Target, a helix-turn-helix protein from Betaproteobacteria (possibly one domain of it): MDAERTPPTMTYAEMKEKMLSDPAVRAEYERIEREEMPMLDAILKARKEAGLTQAQVAERMGTKATAVARLENALITGKPSPSLNTLRKYAAALGKNLEVRFS
Starting binder, an 85-residue minibinder: MSEEELEELFERMEEIIEFLEEQGYPIDEKMYIEMTALFYILVRLYVGAKEKGEDPEKYKEAIEEFLDYFKNMAKAAVEEEEEEQ

Predicted complex (target, then binder):
């Protein structure tokens, strides 16, 4: 059997399922999928559309690439919360505006 | 794992994804989002376990396994390229 014929060749679906078998991982994944996935998609797409690496964003922000990586992790996971000033600088580096709404 | 090691892991994940895309390996938008979310979740749980004084080792192992999986995908793509010549 080829790749489809050699079960259980670990496919991406199987790797994902293995990681989700841990209850803590599953709980966070389901929360993000429900509450944060549209924002996560927008953030990652915005940088990809700008064609900028984390290092290039960092240069525009006047910081290090590692600080941008930590900022993106915080935005995706919700911890720790970055300051509004930091978020504004990040958005500006991508050519976007930060908008805050109360509802 | 140190703060510097964590930052290196984020960088490696980005490099692996970029390399797979350059080799024409199909990472669609859904897969990209899921890979990134799972990776960040594992890192957060690792850090959280250390902060609580819990054993973080299973999350460190999961992070390494996750990265190795994609590294092996990248290696397979290179080997296929060499075979075509």

Where does this binder sit? The site is mostly helical. One stretch of the target offers Y12, M15, K16 and M19, a second V25, E28, Y29 and I32, a third D41, L44, K45 and K48, and a last one N73 and I76. The binder answers with three helices. Its helix 2 runs through the middle of the site, with I33, L38, I41 and L45 on nonpolar ground and E34 paired with the target's K16. Helix 3 brings F66, Y69 and F70 to the Y12 and M15 region, while helix 1 reaches T66 and R70 through E7. Every structure and every verdict below is a computer prediction, with no experiment behind it.

## Y59F

Problem: Y59 is on the binder's helix 3, lightly touching the target's D22, A24 and V25. What happens if Y59F removes its hydroxyl and nothing else?

Solution: The substitution is expected to make no real difference, so the current lead remains the starting design. F59 keeps the same light touches. The hydroxyl made no listed bond to the target, which probably explains why it isn't missed.

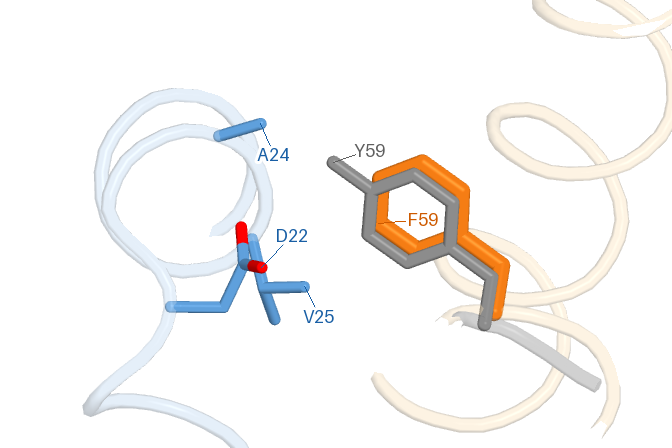
Close-up of Y59F, with the old side chain gray, the new one orange and the target's D22, A24 and V25 blue. Throughout, dashed lines are the polar contacts of just the one model drawn; the discussion ignores those that don't recur across predictions.

## Y32K, M35P and Y69V

Problem: Three binder residues change together. On helix 2, Y32 rests on the target's L44 and M35 on its Y12. On helix 3, Y69 lies over M10, Y12 and M15 and hydrogen-bonds to the backbone of M10 and Y12. Can Y32K, M35P and Y69V replace them?

Solution: This design is expected to be a far weaker binder, and the current lead stays. The model can't place the variant reliably, so there are no new contacts to read. Proline tends to break helices, which makes M35P a natural suspect, but nothing here separates it from the other two.

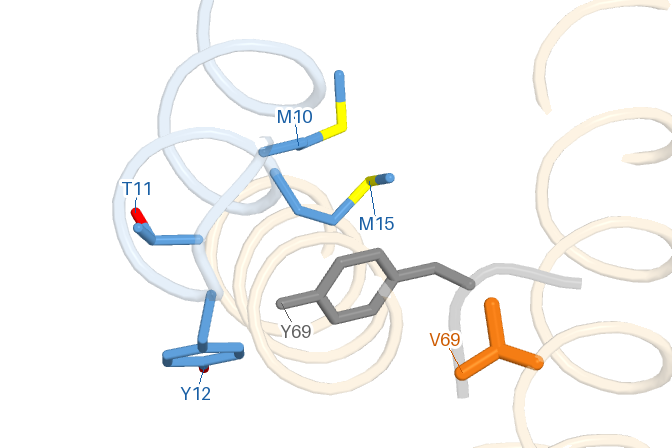
Close-up of Y69V, the variant laid onto the earlier design's pose, with the target's M10, T11, Y12 and M15.

## L38I and A62I

Problem: L38, on helix 2, sits against the target's K16, L20 and Y29. A62, on helix 3, only brushes M19. Does it matter if L38I reshapes one nonpolar side chain and A62I enlarges another?

Solution: Hardly at all: the pair is expected to bind about as well as the current lead, which is kept. I38 trades L20 for M19, and I62 now rests firmly on M19. The pose shifts too, and helix 1 loses the salt bridges from E14 to R47 and from E21 to K48. Perhaps the nonpolar gains offset the lost charge pairs.

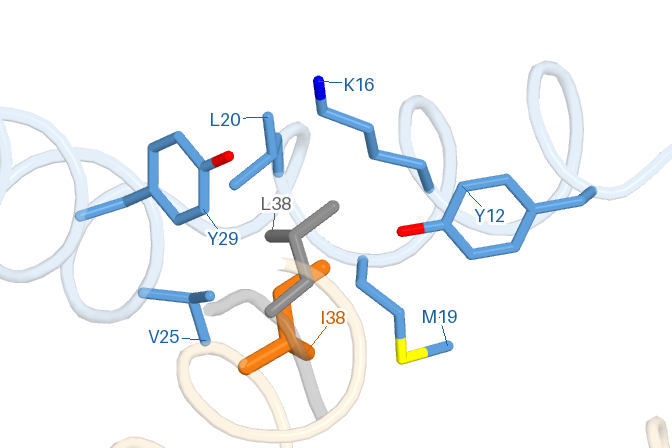
Close-up of L38I, with the target's Y12, K16, M19, L20, V25 and Y29.

## E34D, M35I and Y59F

Problem: E34 on helix 2 holds the target's K16 in a salt bridge and hydrogen-bonds to Y12, with M35 beside it on Y12. If E34D shortens the acid, M35I branches its neighbor and Y59F returns, does the grip survive?

Solution: It does, and the design is expected to be neither stronger nor weaker, leaving the current lead in place. D34 keeps the K16 salt bridge and the Y12 hydrogen bond and adds one to Y29. I35 stays on Y12, and F59 touches what Y59 touched. The likely reason is that the negative charge facing K16 is preserved.

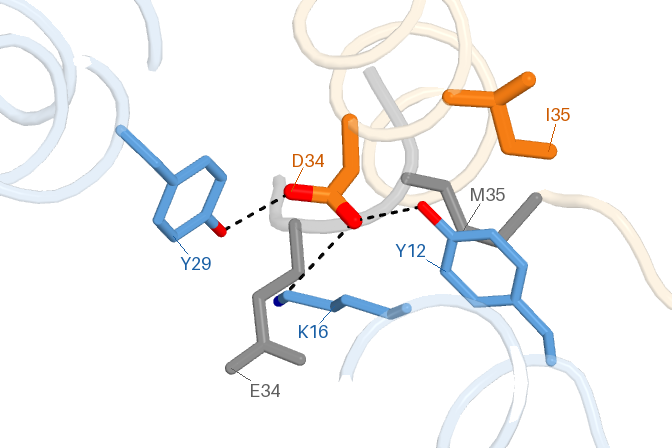
Close-up of E34D and M35I, with the target's Y12, K16 and Y29.

## E21R and F70W

Problem: E21, on helix 1, forms a salt bridge with the target's K48. F70, on helix 3, lies on Y12. What do we expect when E21R reverses a charge and F70W widens an aromatic ring?

Solution: No clear change is expected, and the current lead stands. R21 loses K48 and ends up near R47, a like charge, while W70 remains on Y12. The pose moves, and E14 also gives up its salt bridge with R47. Since the ranking holds, these charge pairs at the edge probably contribute little.

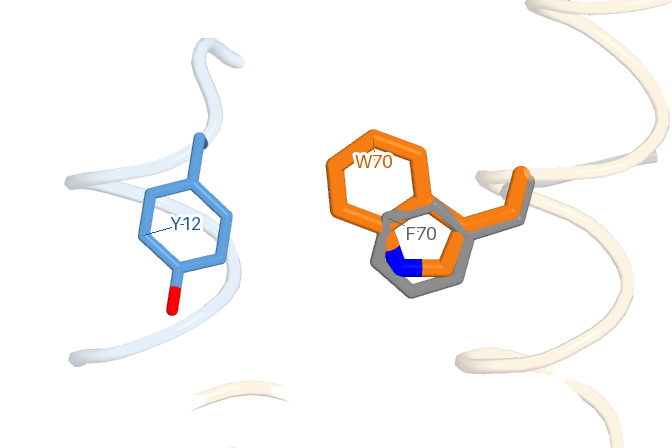
Close-up of F70W, the old binder laid onto the new pose, with the target's Y12.

## E7D, L45E and E65V

Problem: E7 on helix 1 touches T66 and pairs with R70 of the target. L45 on helix 2 covers A24 and V25, and E65 on helix 3 pairs with K18. Can the binder take E7D, L45E and E65V at once?

Solution: Apparently so, since this design is expected to perform like the current lead, which isn't replaced. D7 keeps R70 but lets go of T66. E45 only grazes A24 and V25, a poor exchange on nonpolar ground. V65 loses its charge pair but lies on K18 and M19. That nonpolar contact may help balance the losses, though the three effects can't be separated.

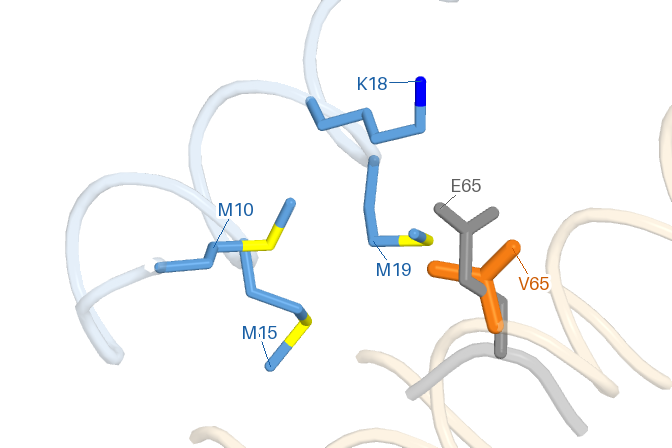
Close-up of E65V, with the target's M10, M15, K18 and M19.

## L42N and R44K

Problem: Both residues are on helix 2. L42 skims the target's M19 and V25, and R44 forms a salt bridge with E28 while lying near R31 and K79, both like charges. Is anything lost with L42N and R44K?

Solution: Little, it seems: the two are expected to leave binding about where it was, and the current lead carries on. N42 skims the same residues, and K44 keeps its salt bridge with E28 while no longer crowding K79. Lysine carries the same positive charge as arginine, which likely explains the tolerance at 44.

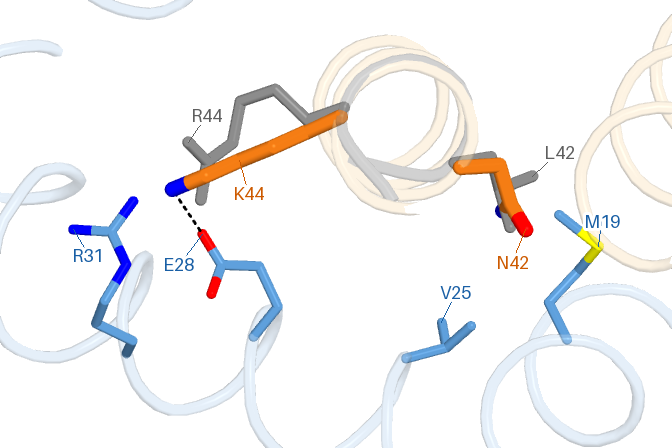
Close-up of R44K and L42N, the old binder laid onto the new pose, with the target's M19, V25, E28 and R31.

## E14D, A37M and L42N

Problem: E14 on helix 1 pairs with the target's R47 but also sits near E72, a like charge. A37 on helix 2 just reaches Y29. With E14D, A37M and L42N, does a larger side chain at 37 buy anything?

Solution: Not measurably in the ranking; the design is expected to match the current lead, which stays. M37 does gain contact with Y29, I32 and M37 of the target. D14 keeps R47 and moves clear of E72, and N42 behaves as before. The contacts look better than the verdict, and they don't explain why.

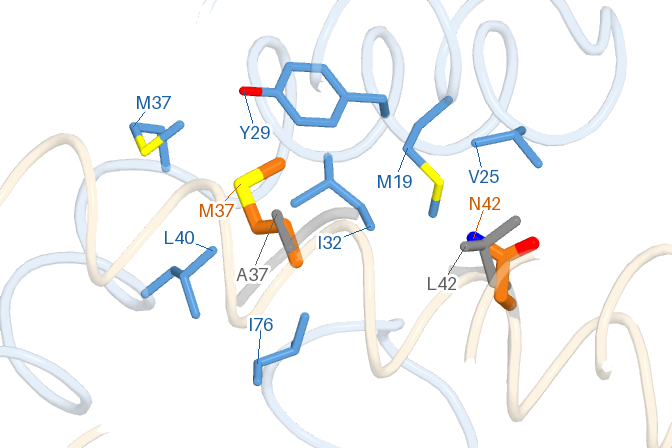
Close-up of A37M and L42N, with the target's M19, V25, Y29, I32, M37, L40 and I76.

## E21N, E34D and Y69F

Problem: Here E21N removes the charge that pairs with the target's K48, E34D shortens the acid facing K16, and Y69F takes away the hydroxyl of a tyrosine bonded to the backbone of M10 and Y12. Will the loss of those bonds show?

Solution: It doesn't, as the design is expected to be level with the current lead, and the lead is retained. N21 has no steady partner. D34 keeps K16 and swaps its hydrogen bond from Y12 to Y29. F69 loses both backbone bonds yet still covers M10, Y12 and M15, and adds T11. Keeping the aromatic ring there may be what preserves the fit.

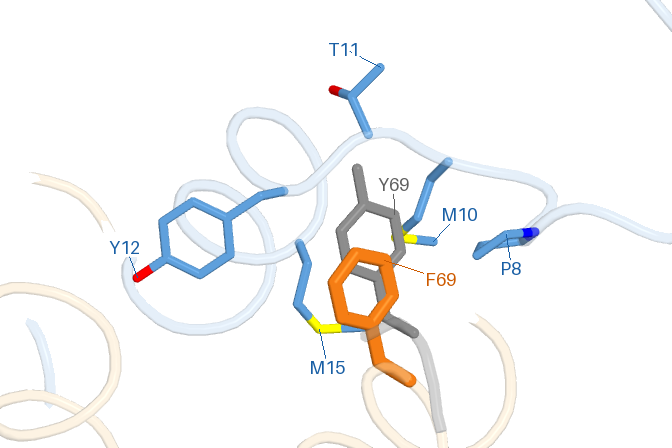
Close-up of Y69F, with the target's P8, M10, T11, Y12 and M15.

## E7Y, L38W and E65W

Problem: Three larger aromatics arrive: E7Y near the target's T66 and R70, L38W among K16, L20 and Y29, and E65W beside K18. Does more surface mean better binding?

Solution: Not here. The design is expected to do about as well as the current lead, which keeps its place. W38 adds Y12, M15 and M19 to its old neighbors, and W65 spreads over M10, M15, K18 and M19. Y7 holds T66 but not R70. Charge pairs at 7, 21 and 65 disappear, which may cancel the gain in contact.

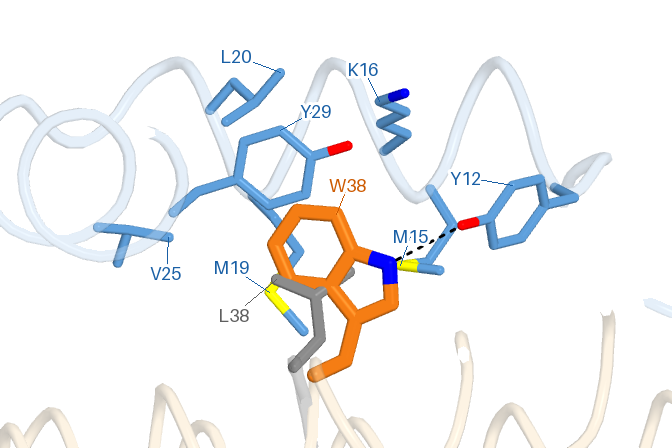
Close-up of L38W, with the target's Y12, M15, K16, M19, L20, V25 and Y29.

## Y40G

Problem: Y40 is on helix 2, with its ring against the target's N73 and I76. Glycine has no side chain and usually loosens a helix. What should we expect from Y40G alone?

Solution: Against that intuition, the substitution is expected to help, and Y40G becomes the current lead. G40 merely grazes N73 and T77. Elsewhere, E7 gains a hydrogen bond to T66, F10 reaches R70 and E11 meets T66, while E14 loses R47. One possible reading is that removing the bulky ring lets helix 1 settle differently.

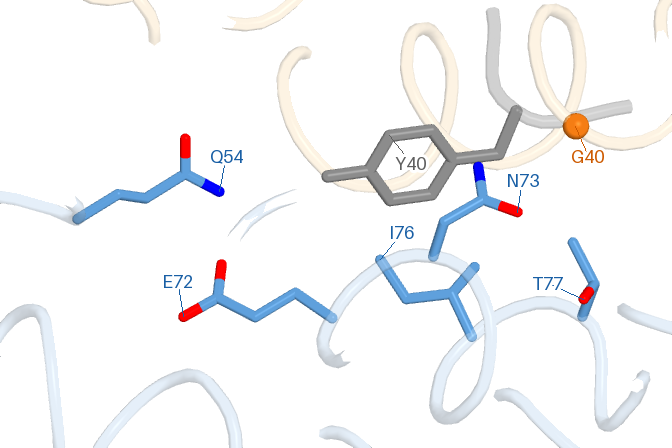
Close-up of Y40G, with the target's Q54, E72, N73, I76 and T77.

## E29H and I33L

Problem: In the current lead, E29 on helix 2 rests on the target's K45 but lies close to D41, a like charge. One turn on, I33 sits on M37 and I76. Do E29H and I33L suit this corner better?

Solution: Yes, a stronger binder is expected, and both substitutions are carried forward. H29 turns an awkward neighbor into a partner, hydrogen-bonding to D41 and covering L44 and K45. L33 exchanges M37 for L44 and keeps I76. Relief of the repulsion at D41 is a plausible cause, but the two changes came together and share the credit.

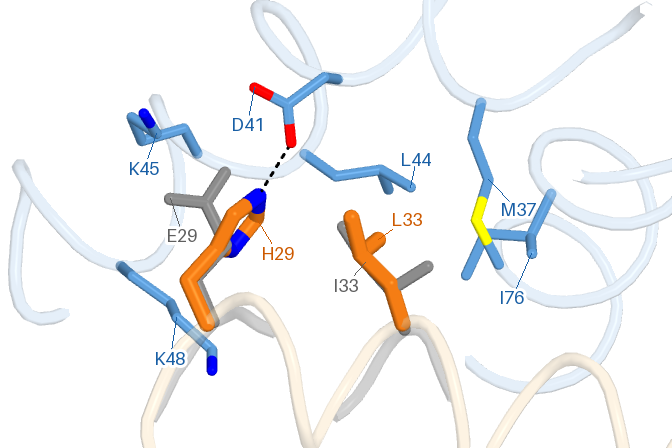
Close-up of E29H and I33L, with the target's M37, D41, L44, K45, K48 and I76.

## E34D, M35I and N72D

Problem: E34D and M35I return on helix 2, now in the new current lead, where E34 still holds the target's Y12 and K16. N72, on helix 3, has no steady partner. Could N72D give it one?

Solution: It could, yet the design as a whole is expected to be a weaker binder, and the current lead stays. D72 pairs with R5 and touches P8, and I35 rests on Y12. D34 keeps K16 but shifts from Y12 to Y29, and A37 loses Y29. The shorter acid's lost hold on Y12 may matter, though no single change can be blamed.

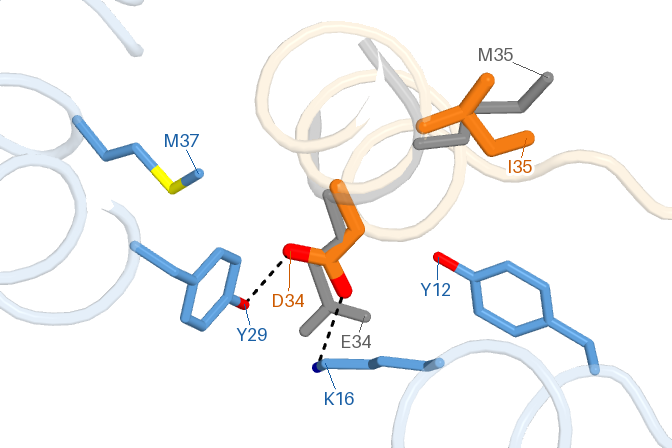
Close-up of E34D and M35I, with the target's Y12, K16, Y29 and M37.

## E11Q

Problem: E11, on helix 1, lies on the target's T66. E11Q keeps nearly the same size and removes the charge. Does the charge count?

Solution: By prediction it does: E11Q is expected to hurt, and it isn't carried forward. Q11 still lies on T66, but E7 loses its own packing there, while L33 gains D41 and E65 gains M19. The contacts don't really account for the drop. As the only substitution, though, E11Q owns the result.

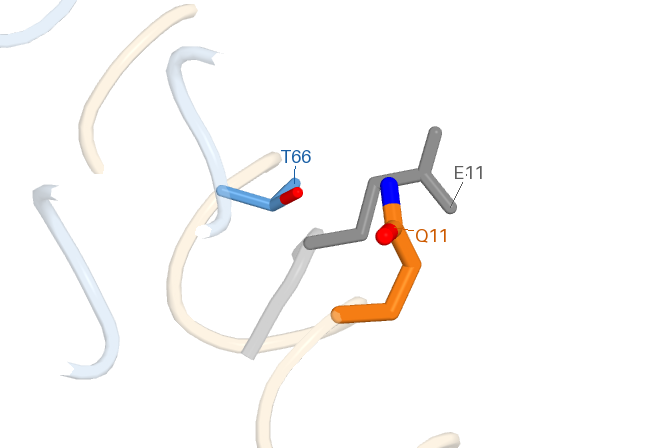
Close-up of E11Q, with the target's T66.

## F10L, E34D and M73I

Problem: F10 on helix 1 spans the target's R70 and N73. M73 on helix 3 has no steady contact. What follows from F10L and M73I, with E34D once more?

Solution: Weaker binding is expected, so the current lead is unchanged. L10 keeps N73 but drops R70, and E7 loses both its salt bridge with K64 and its hydrogen bond to T66. D34 again holds K16 and turns toward Y29, while I73 still finds no partner. The smaller side chain at 10 may cover less of the target, but the blame is shared.

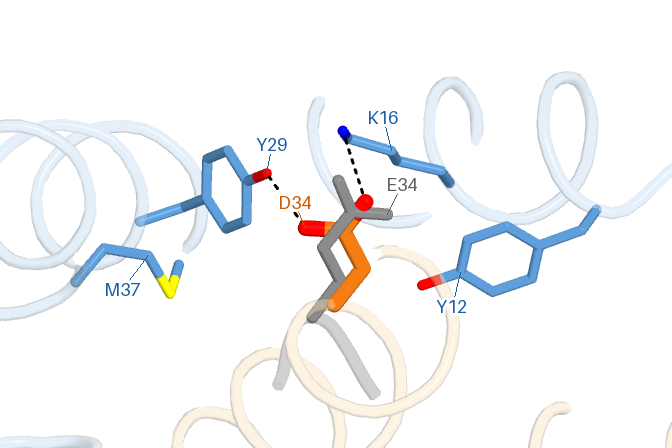
Close-up of E34D, with the target's Y12, K16, Y29 and M37.

## E7Y, K58G and A62I

Problem: E7 now pairs with the target's K64 and R70 and bonds to T66. K58, on helix 3, forms a salt bridge with D22. Can E7Y, K58G and A62I make up for what they remove?

Solution: The prediction says no: this design is expected to hurt, and the current lead holds. Y7 moves onto A69, R70 and N73, and I62 gains M19, but G58 has nothing to offer D22. Losing charged partners at both 7 and 58 is a reasonable explanation, without showing which matters more.

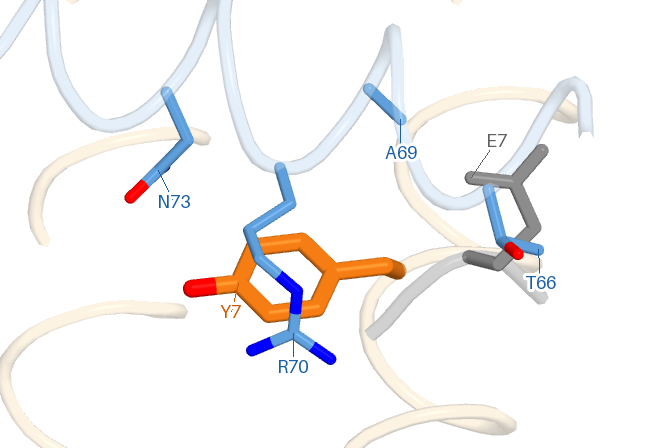
Close-up of E7Y, the old binder laid onto the new pose, with the target's T66, A69, R70 and N73.

## E7K, F10L and E14L

Problem: All three sit on helix 1. E7 holds K64, T66 and R70 of the target, F10 covers R70 and N73, and E14 rests on Q54, A65 and A69. What becomes of this helix under E7K, F10L and E14L?

Solution: It finds new ground, and the design is expected to be a stronger binder, so it becomes the current lead. K7 has no steady contact. L10 now rests on I76, and L14 on N73 and I76, while E21 regains its salt bridge with K48. Nonpolar leucines suit I76, which probably helps, but the three substitutions can't be ranked among themselves.

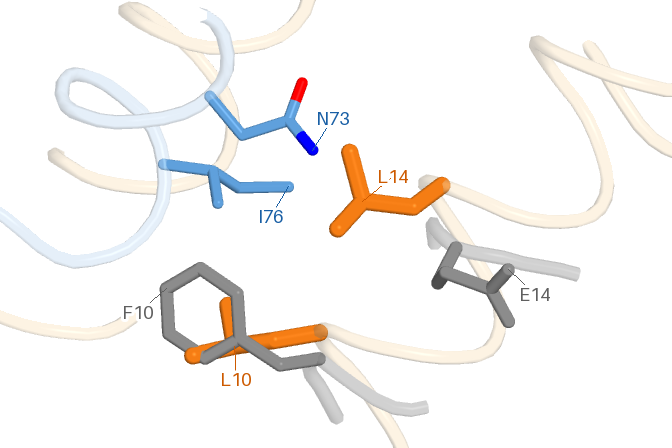
Close-up of E14L and F10L, the old binder laid onto the new pose, with the target's N73 and I76.

## What this target wants

The overall best is this last design, which carries E7K, F10L, E14L, E29H, I33L and Y40G and is expected to be a far stronger binder than the start.

Final binder: MSEEELKELLERMLEIIEFLEEQGYPIDHKMYLEMTALFGILVRLYVGAKEKGEDPEKYKEAIEEFLDYFKNMAKAAVEEEEEEQ

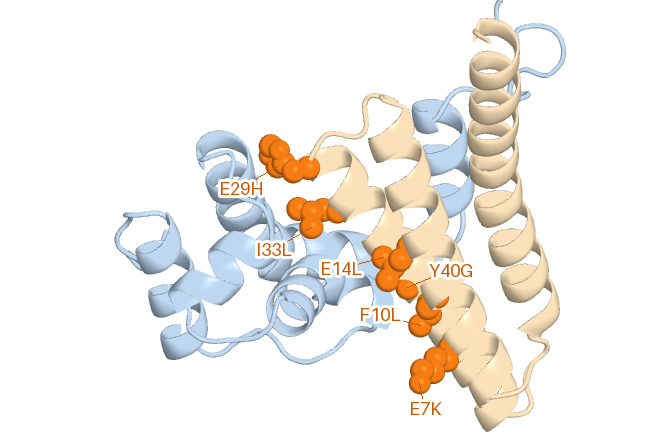
The whole final complex, target pale blue and binder pale orange, with the side chains that differ from the start as orange spheres.

What do the predictions favor? Along helix 2, they favor nonpolar side chains facing the target's nonpolar patches: L33 on L40, L44 and L75, L38 on L20 and Y29, and I41 on V25, Y29 and I32. Position 38 accepts leucine, isoleucine or tryptophan, so extra bulk isn't needed. Position 34 wants an acid for K16. Aspartate keeps that pair, but it appears in both level and weaker designs, always in company, so glutamate is the safer choice. Histidine at 29 suits D41 better than glutamate seems to, although it arrived with I33L.

On helix 3, an aromatic at 69 fits the M10, Y12 and M15 surface; phenylalanine is tolerated, while valine appears only in the failed triple. K58 is worth keeping for D22, with the caution that its loss was never tested alone.

Helix 1 depends most on context. Leucines at 10 and 14 serve I76 in the final design, yet F10L also appears in a weaker one, where it stays on N73. E11 is best left charged.

What should be avoided? Bulk at 40, where glycine alone is expected to help, and proline within helix 2, a sensible caution rather than an isolated result. Edge charges such as E21 look replaceable, and a longer list of contacts doesn't by itself promise a better design.